# A minibinder for a calcineurin-like phosphoesterase

Our target is a calcineurin-like phosphoesterase domain-containing protein from Sphingobacteriaceae.

Target sequence: MKRRDLIKSLGVTAGTIALSSVAQASVAAPIKKALKIAHITDVHIRPEHNAVARFKKCLEMIKKDKVDLILNGGDSIYAADYDNITKDRVEQQWACWNESVQVVKGIPMHHVLGNHDMWWQGKDDELGGKAGVLKMLQMEHNYYSFDNNGWHFIMLDSNHPTNPGMLDDEQWNWFVQDVQKNSQDKPTLIMSHYPLLSCTGIVDNKPDFRGPFKVSGSYNHLDIMKFIDVFNKNKNIKLCLSGHIHLLDKVWYNDVAYLCNGATSGFWWEPGDDGKSAYKQTVPGYSLLNLYEDGSFEHEYIKYEAV

Starting binder sequence: KKPPFDSEEEKLGAEFRFARRIEEMKDSGRSSDEEMRAVAENFIRNLEERGSLDEESIELAQRMLEEAGVEFKVN

Backbone model:
């Protein structure tokens, strides 16, 4: 039934003028969807625990979702940053990554660096340090921005050399310039590995009632107050995505959404998240985001495996 | 013997990675006291072999294990 026919049937006795006004007023322009995104994070891919096949299953679901792009929140490989890790182990992990992501070949993917991605013991090797990660993920820089369908995207490197969970001065100055020059009235999404703001550190805290809550400095960005100042002056910044904690929360603070998403690997692909400690681990999953032209969005965490 | 750290920043990075690893092991609930102790002992040995072990690094290792409920003593 056409909409015109419905209006005629409802309002014949109310008069033509009233029906005309109601019909125009009763139809709001639909908010146009700009794009659909999958957010994966903390994949920690490894050869053990059938992780490649399980990650491929996740990527097959993402492919069926028909997303326009994939945002990868870092900690792509299991870990390269432990003492005594070998080059062979680093190569195995990247081989697992490369094999797995073939499932979504042809879907654009953007990345940030996670703290476990860098092989610091091999600093002089082609796979060592941040440069090794950039090579393996085919990134030109450890932080960057881009536009897609009217949205601006900012990819941050949380891995400050001495205070991980913050930007060094060079990156901070770049970020401020990027917001001022390139984000200009575009709804803007920021991705970092460390949460800019998250409440998950509070839930794993056991304070004495006389003392303060102590949140580990390794959980969140240490420079959140600088970001809040920028966000207060730039209301086009709409949401921030993160991982790192392997916990799921959503924080709404001063018109910005902060989505700390669960780990795609769950607990590094190992069995035995008993579900009773949901505040410490999240069921393996990924996020779907529908972004709209007006800067609104919808978010859903998709669990692709039972615990 | 291992070469010295190239900078204080490199040493601080190693300390952060150690601390984060113990925190992850504690949060998982899947690591034994012996496994966490071994990680801390390896951290101390690595700093010692690089000529970089100091009281602050020892205090870090002791604090991280204490917060995990694990007895740890540097001799």
């Amino acid at each position: 039934m056409k909409r015109r026919d419905l209006i005629k049937s409802l309002g014949v006795t109310a008069g033509t003028i009233a029906l005309s006004s109601v019909a125009q007023a009763s139809v709001a322009a639909p908010i146009k969807k700009a794009l659909k995104i999958a957010h994966i994070t903390d994949v920690h891919i490894r050869p053990e625990h059938n992780a490649v096949a399980r990650f491929k299953k996740c990527l097959e679901m993402i492919k069926k979702d028909k997303v326009d792009l994939i945002l990868n929140g870092g900690d792509s490989i299991y870990a390269a940053d432990y003492d005594n890790i070998t080059k062979d182990r680093v190569e195995q992990q990247w081989a697992c990554w490369n094999e797995s992501v073939q499932v979504v070949k042809g879907i654009p993917m953007h990345h940030v660096l996670g703290n476990h991605d860098m092989w610091w013991q091999g600093k002089d090797d082609e796979l060592g340090g941040k440069a090794g990660v950039l090579k393996m993920l085919q990134m030109e820089h450890n932080y960057y921005s881009f536009d897609n369908n009217g949205w601006h995207f900012i990819m941050l490197d949380s891995n400050h050399p001495t205070n991980p969970g913050m930007l060094d001065d060079e990156q901070w100055n770049w970020f401020v310039q990027d917001v001022q020059k390139n984000s200009q009235d575009k709804p803007t999404l920021i991705m970092s590995h460390y949460p800019l703001l998250s409440c998950t550190g509070i839930v794993d805290n056991k304070p004495d009632f006389r003392g303060p809550f102590k949140v580990s400095g390794s959980y969140n960005h240490l420079d959140i107050m600088k970001f809040i100042d920028v966000f207060n002056k730039n209301k086009n910044i709409k949401l921030c995505l993160s991982g790192h904690i392997h916990l799921l929360d959503k924080v709404w603070y001063n018109d910005v959404a902060y989505l700390c998403n669960g780990a795609t690997s769950g607990f590094w692909w190992e069995p035995g998240d008993d579900g009773k400690s949901a505040y410490k681990q999240t069921v393996p999953g990924y996020s779907l985001l529908n972004l709209y032209e007006d800067g609104s969005f919808e978010h859903e965490y998709i669990k692709y495996e039972a615990v | 013997k291992k070469p010295p750290f190239d900078s204080e920043e490199e040493k601080l990075g190693a300390e952060f990675r150690f601390a984060r690893r113990i925190e992850e092991m504690k949060d998982s609930g899947r690591s034994s006291d012996e496994e966490m102790r071994a990680v801390a002992e390896n951290f101390i040995r690595n700093l010692e072999e690089r000529g970089s072990l100091d009281e602050e690094s020892i205090e870090l290792a002791q604090r991280m294990l204490e917060e995990a409920g694990v007895e740890f003593k540097v001799n």

Every structure and binding effect we discuss is computed, and none is measured.

## The end of the first helix and the adjoining loop

We begin with the starting binder as our template, the best design so far. Round 1 makes the substitution E23→V, and the variant ranks worse. E23, on the binder's first helix, hydrogen-bonds to the target's S216 and S218 and rests against Y219. With valine, the model cannot place the binder reliably, so we have no new contacts to inspect. A plausible reason is that this short, nonpolar side chain offers the serine hydroxyls no partner.

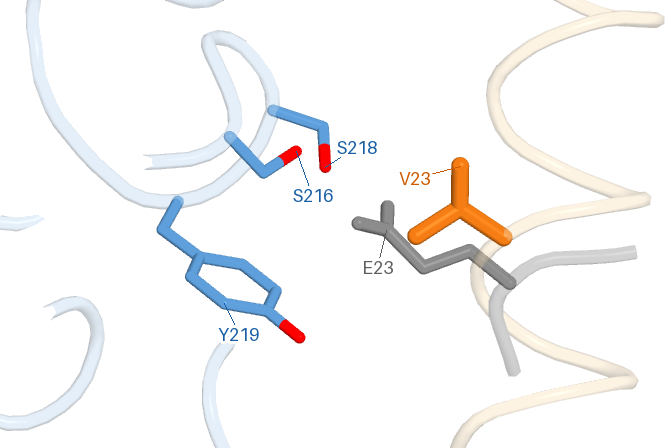
E23→V beside the target's S216, S218 and Y219, with the old side chain in gray, the new one in orange and target residues in blue. Throughout, dashed lines are the polar contacts of just the one model drawn; some don't hold up in repeat predictions, and the text doesn't count them.

Round 2 tries D27→R, which is predicted to stabilize the complex greatly. The binder's aspartate hydrogen-bonds to the target's Y219, but it also puts a negative charge beside the target's D204. Arginine forms a salt bridge with D204, lies against I245 and Y279, and hydrogen-bonds to Y279 and the backbone of I245. Turning repulsion into attraction probably helps, as does the longer reach. This variant becomes the template.

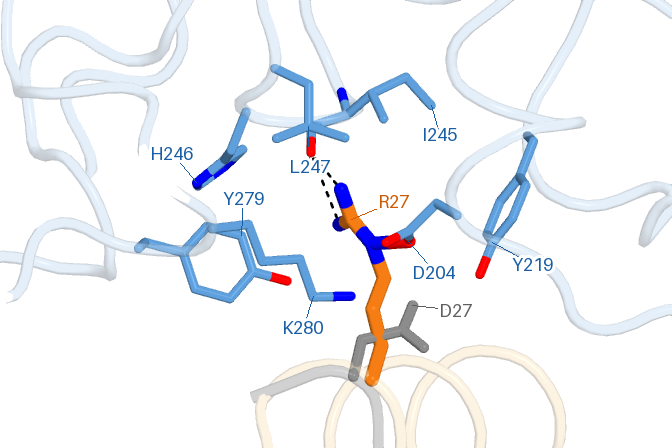
D27→R among the target's D204, Y219, I245 and Y279.

In round 3 we have R30→F, and the modelled interface deteriorates sharply. From the loop after the helix, the binder's R30 leans on the target's F267 and hydrogen-bonds to the backbone of P271. You might expect an aromatic ring to suit F267, yet no trustworthy bound arrangement emerges. Perhaps the site needs a hydrogen-bond donor as well as a packing surface. We keep R30.

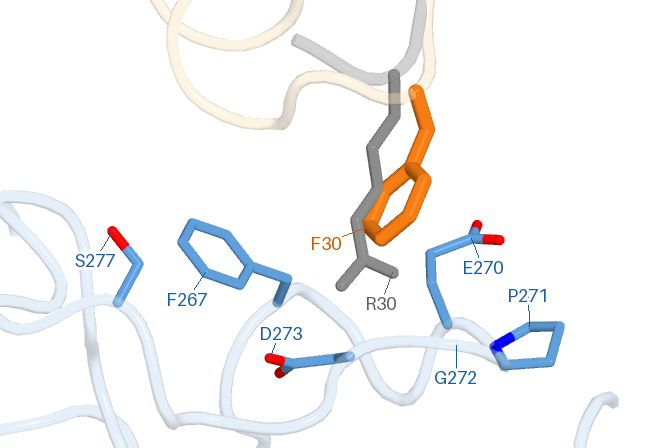
R30→F near the target's F267, P271 and G272.

Round 4, R27→K, ranks far worse. Lysine keeps the salt bridge to the target's D204, still touches Y279, and adds a backbone hydrogen bond with S277. However, it loses the contacts with I245 and the hydrogen bond to Y279. So positive charge alone seems insufficient here: arginine's broad, flat guanidinium group can serve several partners in a way that lysine's small amino group apparently cannot. R27 stays.

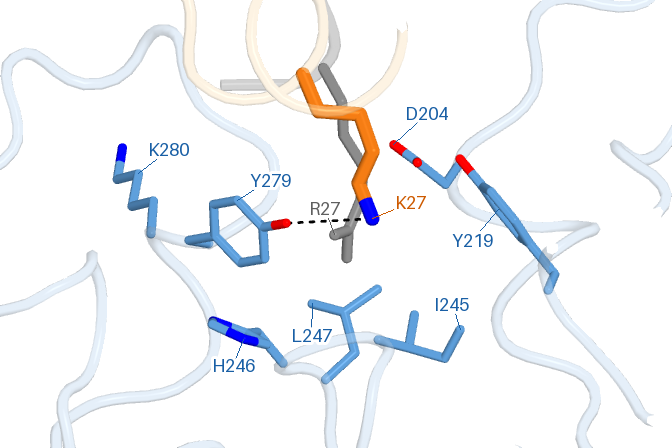
R27→K with the target's D204, I245 and Y279.

## Along the first helix

With L12→S in round 5, the prediction is a strongly destabilized complex. The binder's L12 sits against the target's T162. Serine still touches that threonine, but offers much less nonpolar surface to its methyl group. Further along the helix, the binder's F16 and R17 both lose contact with the target's N163. We can infer that leucine helps seat this stretch, and it remains in the template.

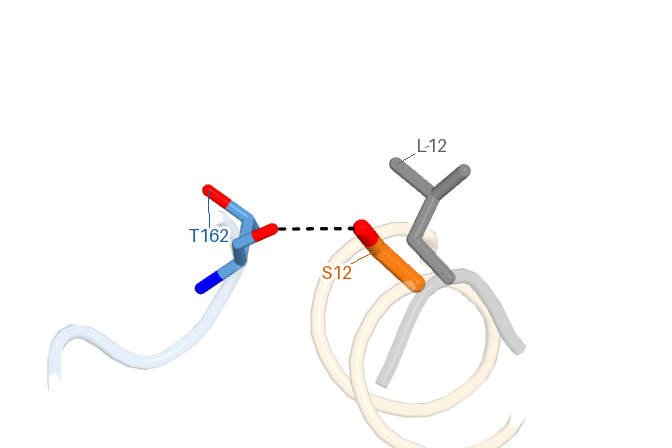
L12→S opposite the target's T162.

Round 6 brings E23→Q, and it ranks far worse. Glutamine has nearly the shape of glutamate and could in principle bond to the target's S216 and S218, yet the model finds no dependable placement for this binder. Taken with valine, this suggests that the position favors a charged carboxylate, a strong hydrogen-bond acceptor. The template is unchanged.

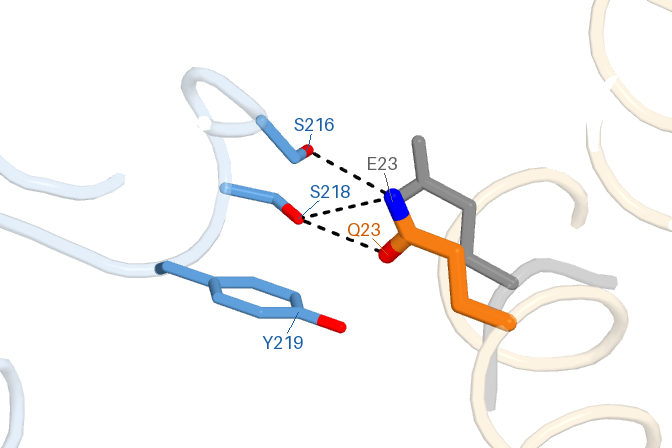
E23→Q next to the target's S216, S218 and Y219.

For round 7 the substitution is R20→W, and the modelled interface deteriorates. In the template, R20 forms a salt bridge with the target's D81, touches N115 and S218, and hydrogen-bonds to Y194. Tryptophan lies against S218 and H244 without those polar links, and the binder's E23 loses its bonds to the target serines. The rigid ring may be too bulky for this polar site, so we leave it behind.

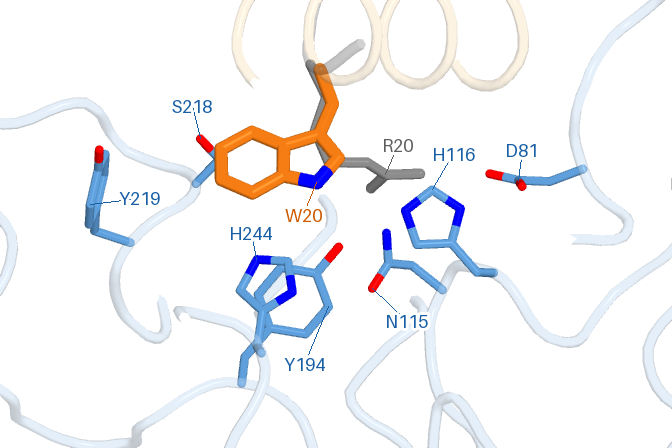
R20→W among the target's D81, N115, Y194, S218 and H244.

## The N-terminal loop and the helical surfaces

Round 8 makes K2→L, which ranks better. Position 2 lies in the binder's N-terminal loop, at the edge of the interface. Lysine only grazes the target's N84, and leucine only grazes Q121, so the contacts do not explain the gain. L2 joins R27 in the template.

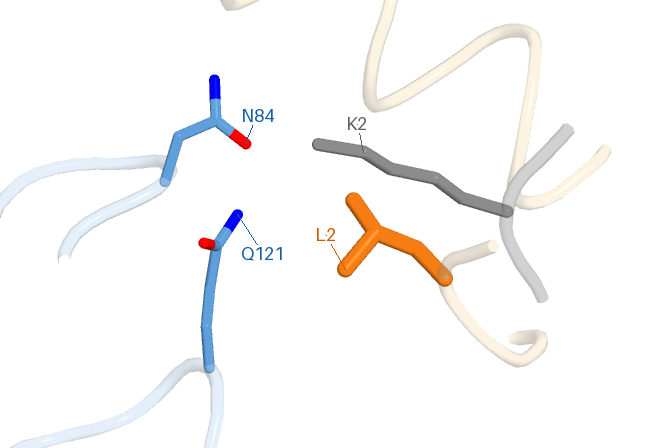
K2→L near the target's N84 and Q121.

Round 9 applies E23→Q to this new template and is predicted to destabilize the complex. This time we can inspect the result, and glutamine does hydrogen-bond to the target's S216 and S218. Elsewhere, the binder's R20 loses its hold on the target's D81 and N115. Since the serine bonds survive, a neutral amide may simply make weaker ones than a carboxylate does. We retain E23.

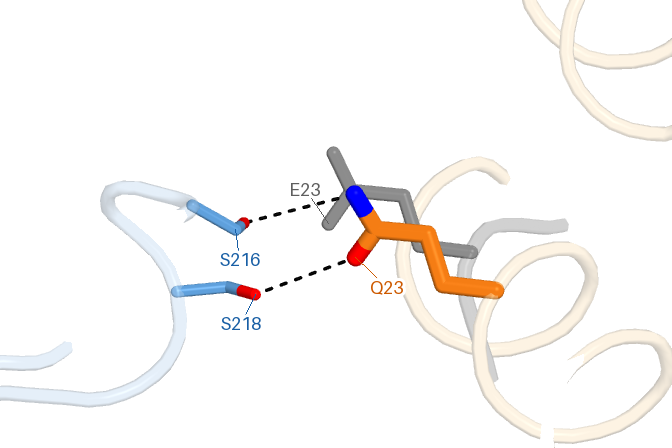
E23→Q facing the target's S216 and S218.

R17→W, in round 10, ranks far worse. The binder's R17, in the middle of the first helix, lies against the target's D81 and W120. With tryptophan there, the predicted binding geometry is too uncertain to read. A flexible, positive side chain plausibly fits between an acid and an aromatic ring better than a bulky indole does. R17 stays.

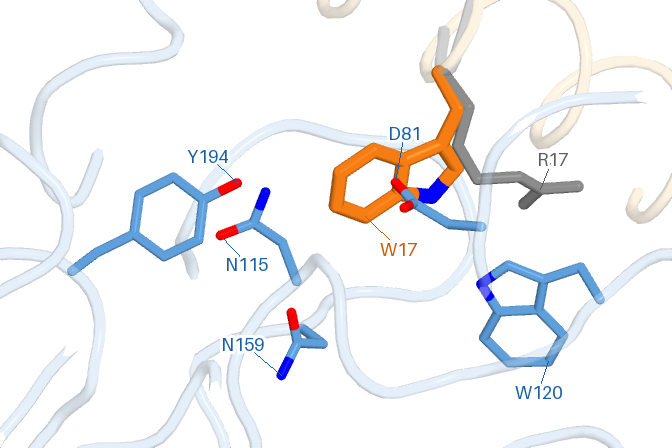
R17→W, laid onto the earlier design's pose, with the target's D81, N115 and W120.

Round 11 tests F16→I, and the ranking is about the same. The binder's phenylalanine covers the target's N163 and P164, while isoleucine reaches only N163. The binder's R20 gains a hydrogen bond to the N163 backbone and lets go of the target's D81 and N115, so those same losses are unlikely to explain round 9 alone. Position 16 seems to tolerate a smaller hydrophobic residue, but with no gain we keep F16.

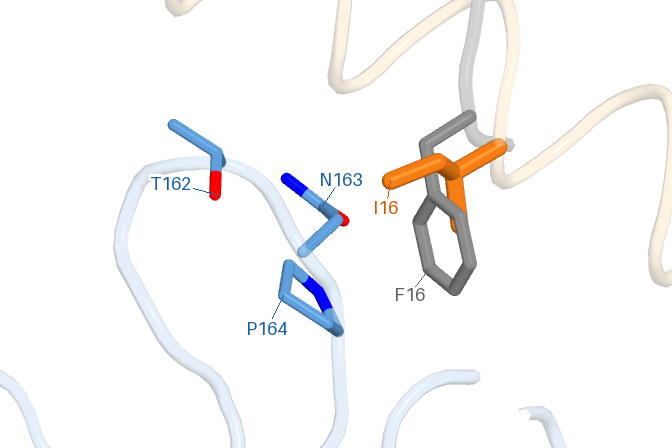
F16→I beside the target's T162, N163 and P164.

In round 12, D6→E leaves the predicted stability essentially unchanged. Either acid in this binder loop forms a salt bridge with the target's K123. The longer glutamate also approaches the target's negatively charged D124, with no evident net cost. Charge appears to matter more than exact length, and the template keeps D6.

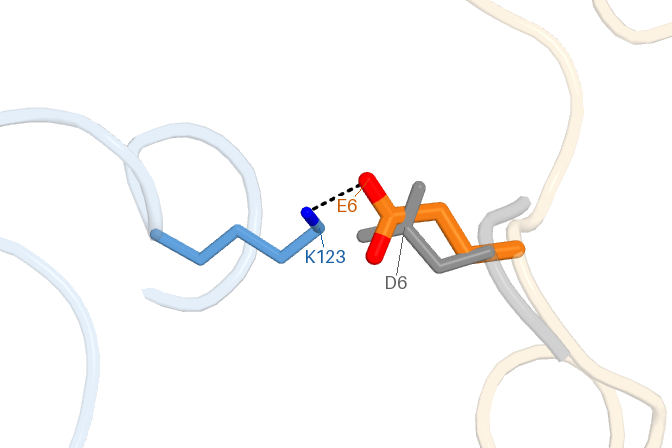
D6→E opposite the target's K123.

Round 13 takes us to the binder's second helix with F43→R, which ranks about level with the template. Both side chains merely brush the target's D83, and arginine forms no salt bridge with it. An opposite charge presumably does little unless it is positioned to engage. We do not carry this substitution forward.

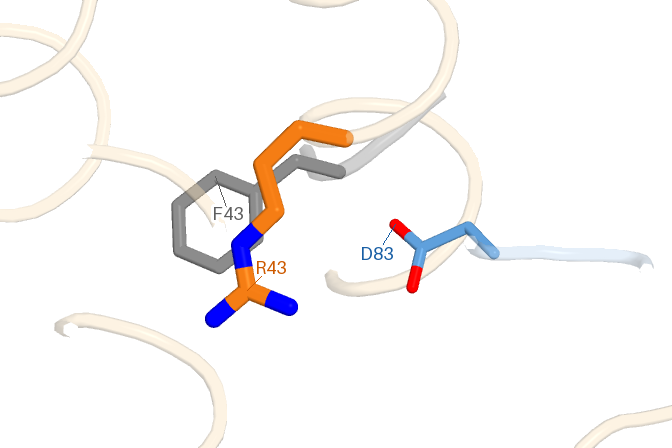
F43→R near the target's D83.

## The central polar site and the T162 patch

Round 14 introduces R20→Q, and the modelled interface improves. Arginine's salt bridge with the target's D81 is gone, but glutamine hydrogen-bonds to N115 and Y194, and the binder's R27 now also rests on the target's Y219. Recall tryptophan at this position. Together, the variants suggest that a compact side chain able to both donate and accept hydrogen bonds fits better than a long cation or a large ring. Q20 enters the template.

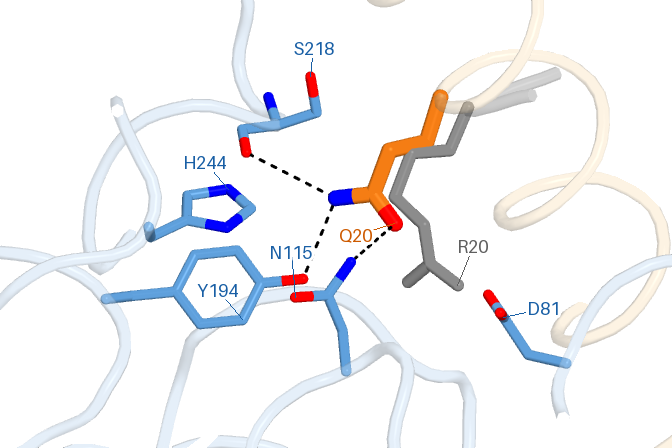
R20→Q among the target's D81, N115 and Y194.

Round 15, E9→L, is predicted to destabilize the complex. Both residues, near the start of the binder's first helix, touch the target's T162. The binder's E10 gains a salt bridge with the target's K123, but R17 loses its contacts with the target's N163, and R27 loses a backbone hydrogen bond with the target's K280. The cost may come from a shift in how the whole helix sits. E9 stays.

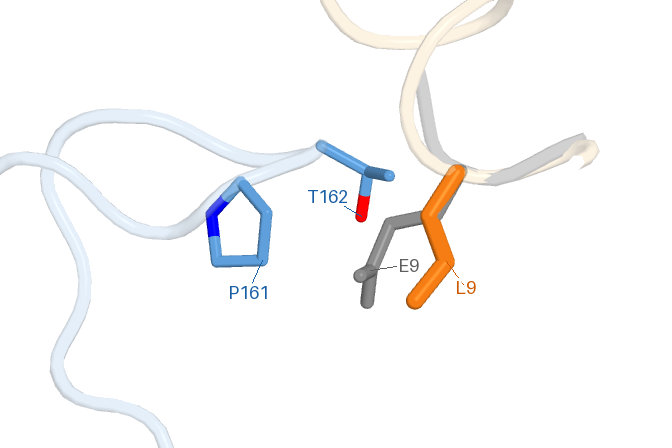
E9→L beside the target's P161 and T162.

Round 16 revisits L12→S on the current template, where it ranks worse. Serine again keeps contact with the target's T162, while the binder's R17 parts from the target's N163 and R27 loses its backbone bond with the target's K280. A penalty on two different templates supports the idea that leucine's nonpolar bulk helps position the helix. We keep L12.

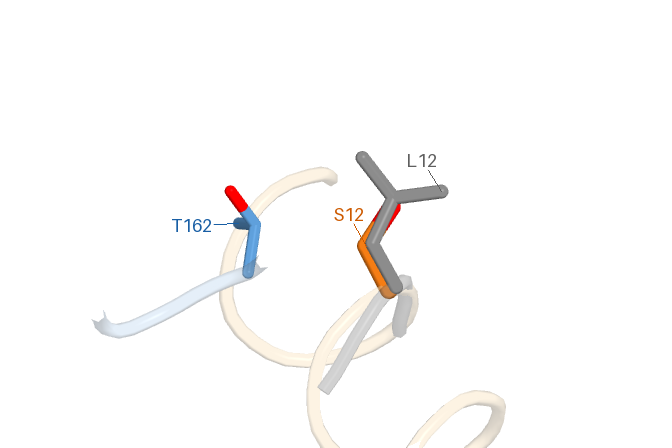
L12→S next to the target's T162.

## The interface as a whole

The best design is the template from round 14. It carries K2→L/R20→Q/D27→R, ranks far better than the starting binder, and has a confidently predicted interface.

Final binder sequence: KLPPFDSEEEKLGAEFRFAQRIEEMKRSGRSSDEEMRAVAENFIRNLEERGSLDEESIELAQRMLEEAGVEFKVN

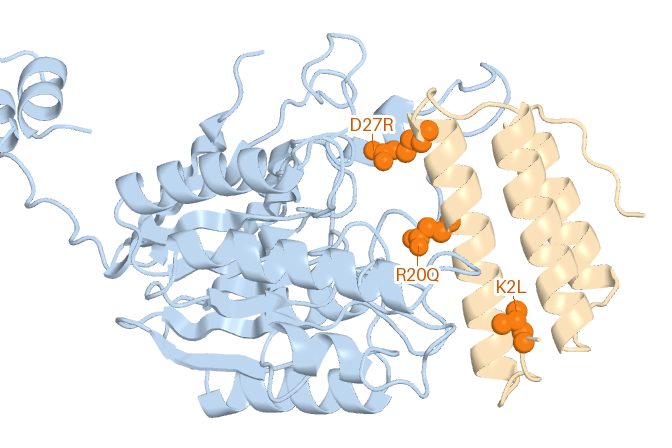
The whole final complex, with the target in pale blue, the binder in pale orange and the side chains that differ from the start as orange spheres.

So what does this target want from a binder? The predictions favor a largely polar helical face. At binder position 27 they favor arginine, which pairs with the target's D204 and reaches I245. At 23 they favor glutamate, facing the target's S216 and S218, and at 20 glutamine, bonding to the target's N115 and Y194. They also favor keeping arginines at 17 and 30, against the target's W120 and F267 respectively, and keeping E9 and L12 beside the target's T162.

Other binder positions look more forgiving. Phenylalanine or isoleucine serves at 16, either acid at 6, and phenylalanine or arginine at 43. Leucine is preferred to lysine at 2, for no clear structural reason.

The predictions argue against aspartate or lysine at 27, valine or glutamine at 23, serine at 12 and leucine at 9. They also disfavor the aromatic replacements tried at 17, 20 and 30, even though each of those positions has an aromatic target residue nearby.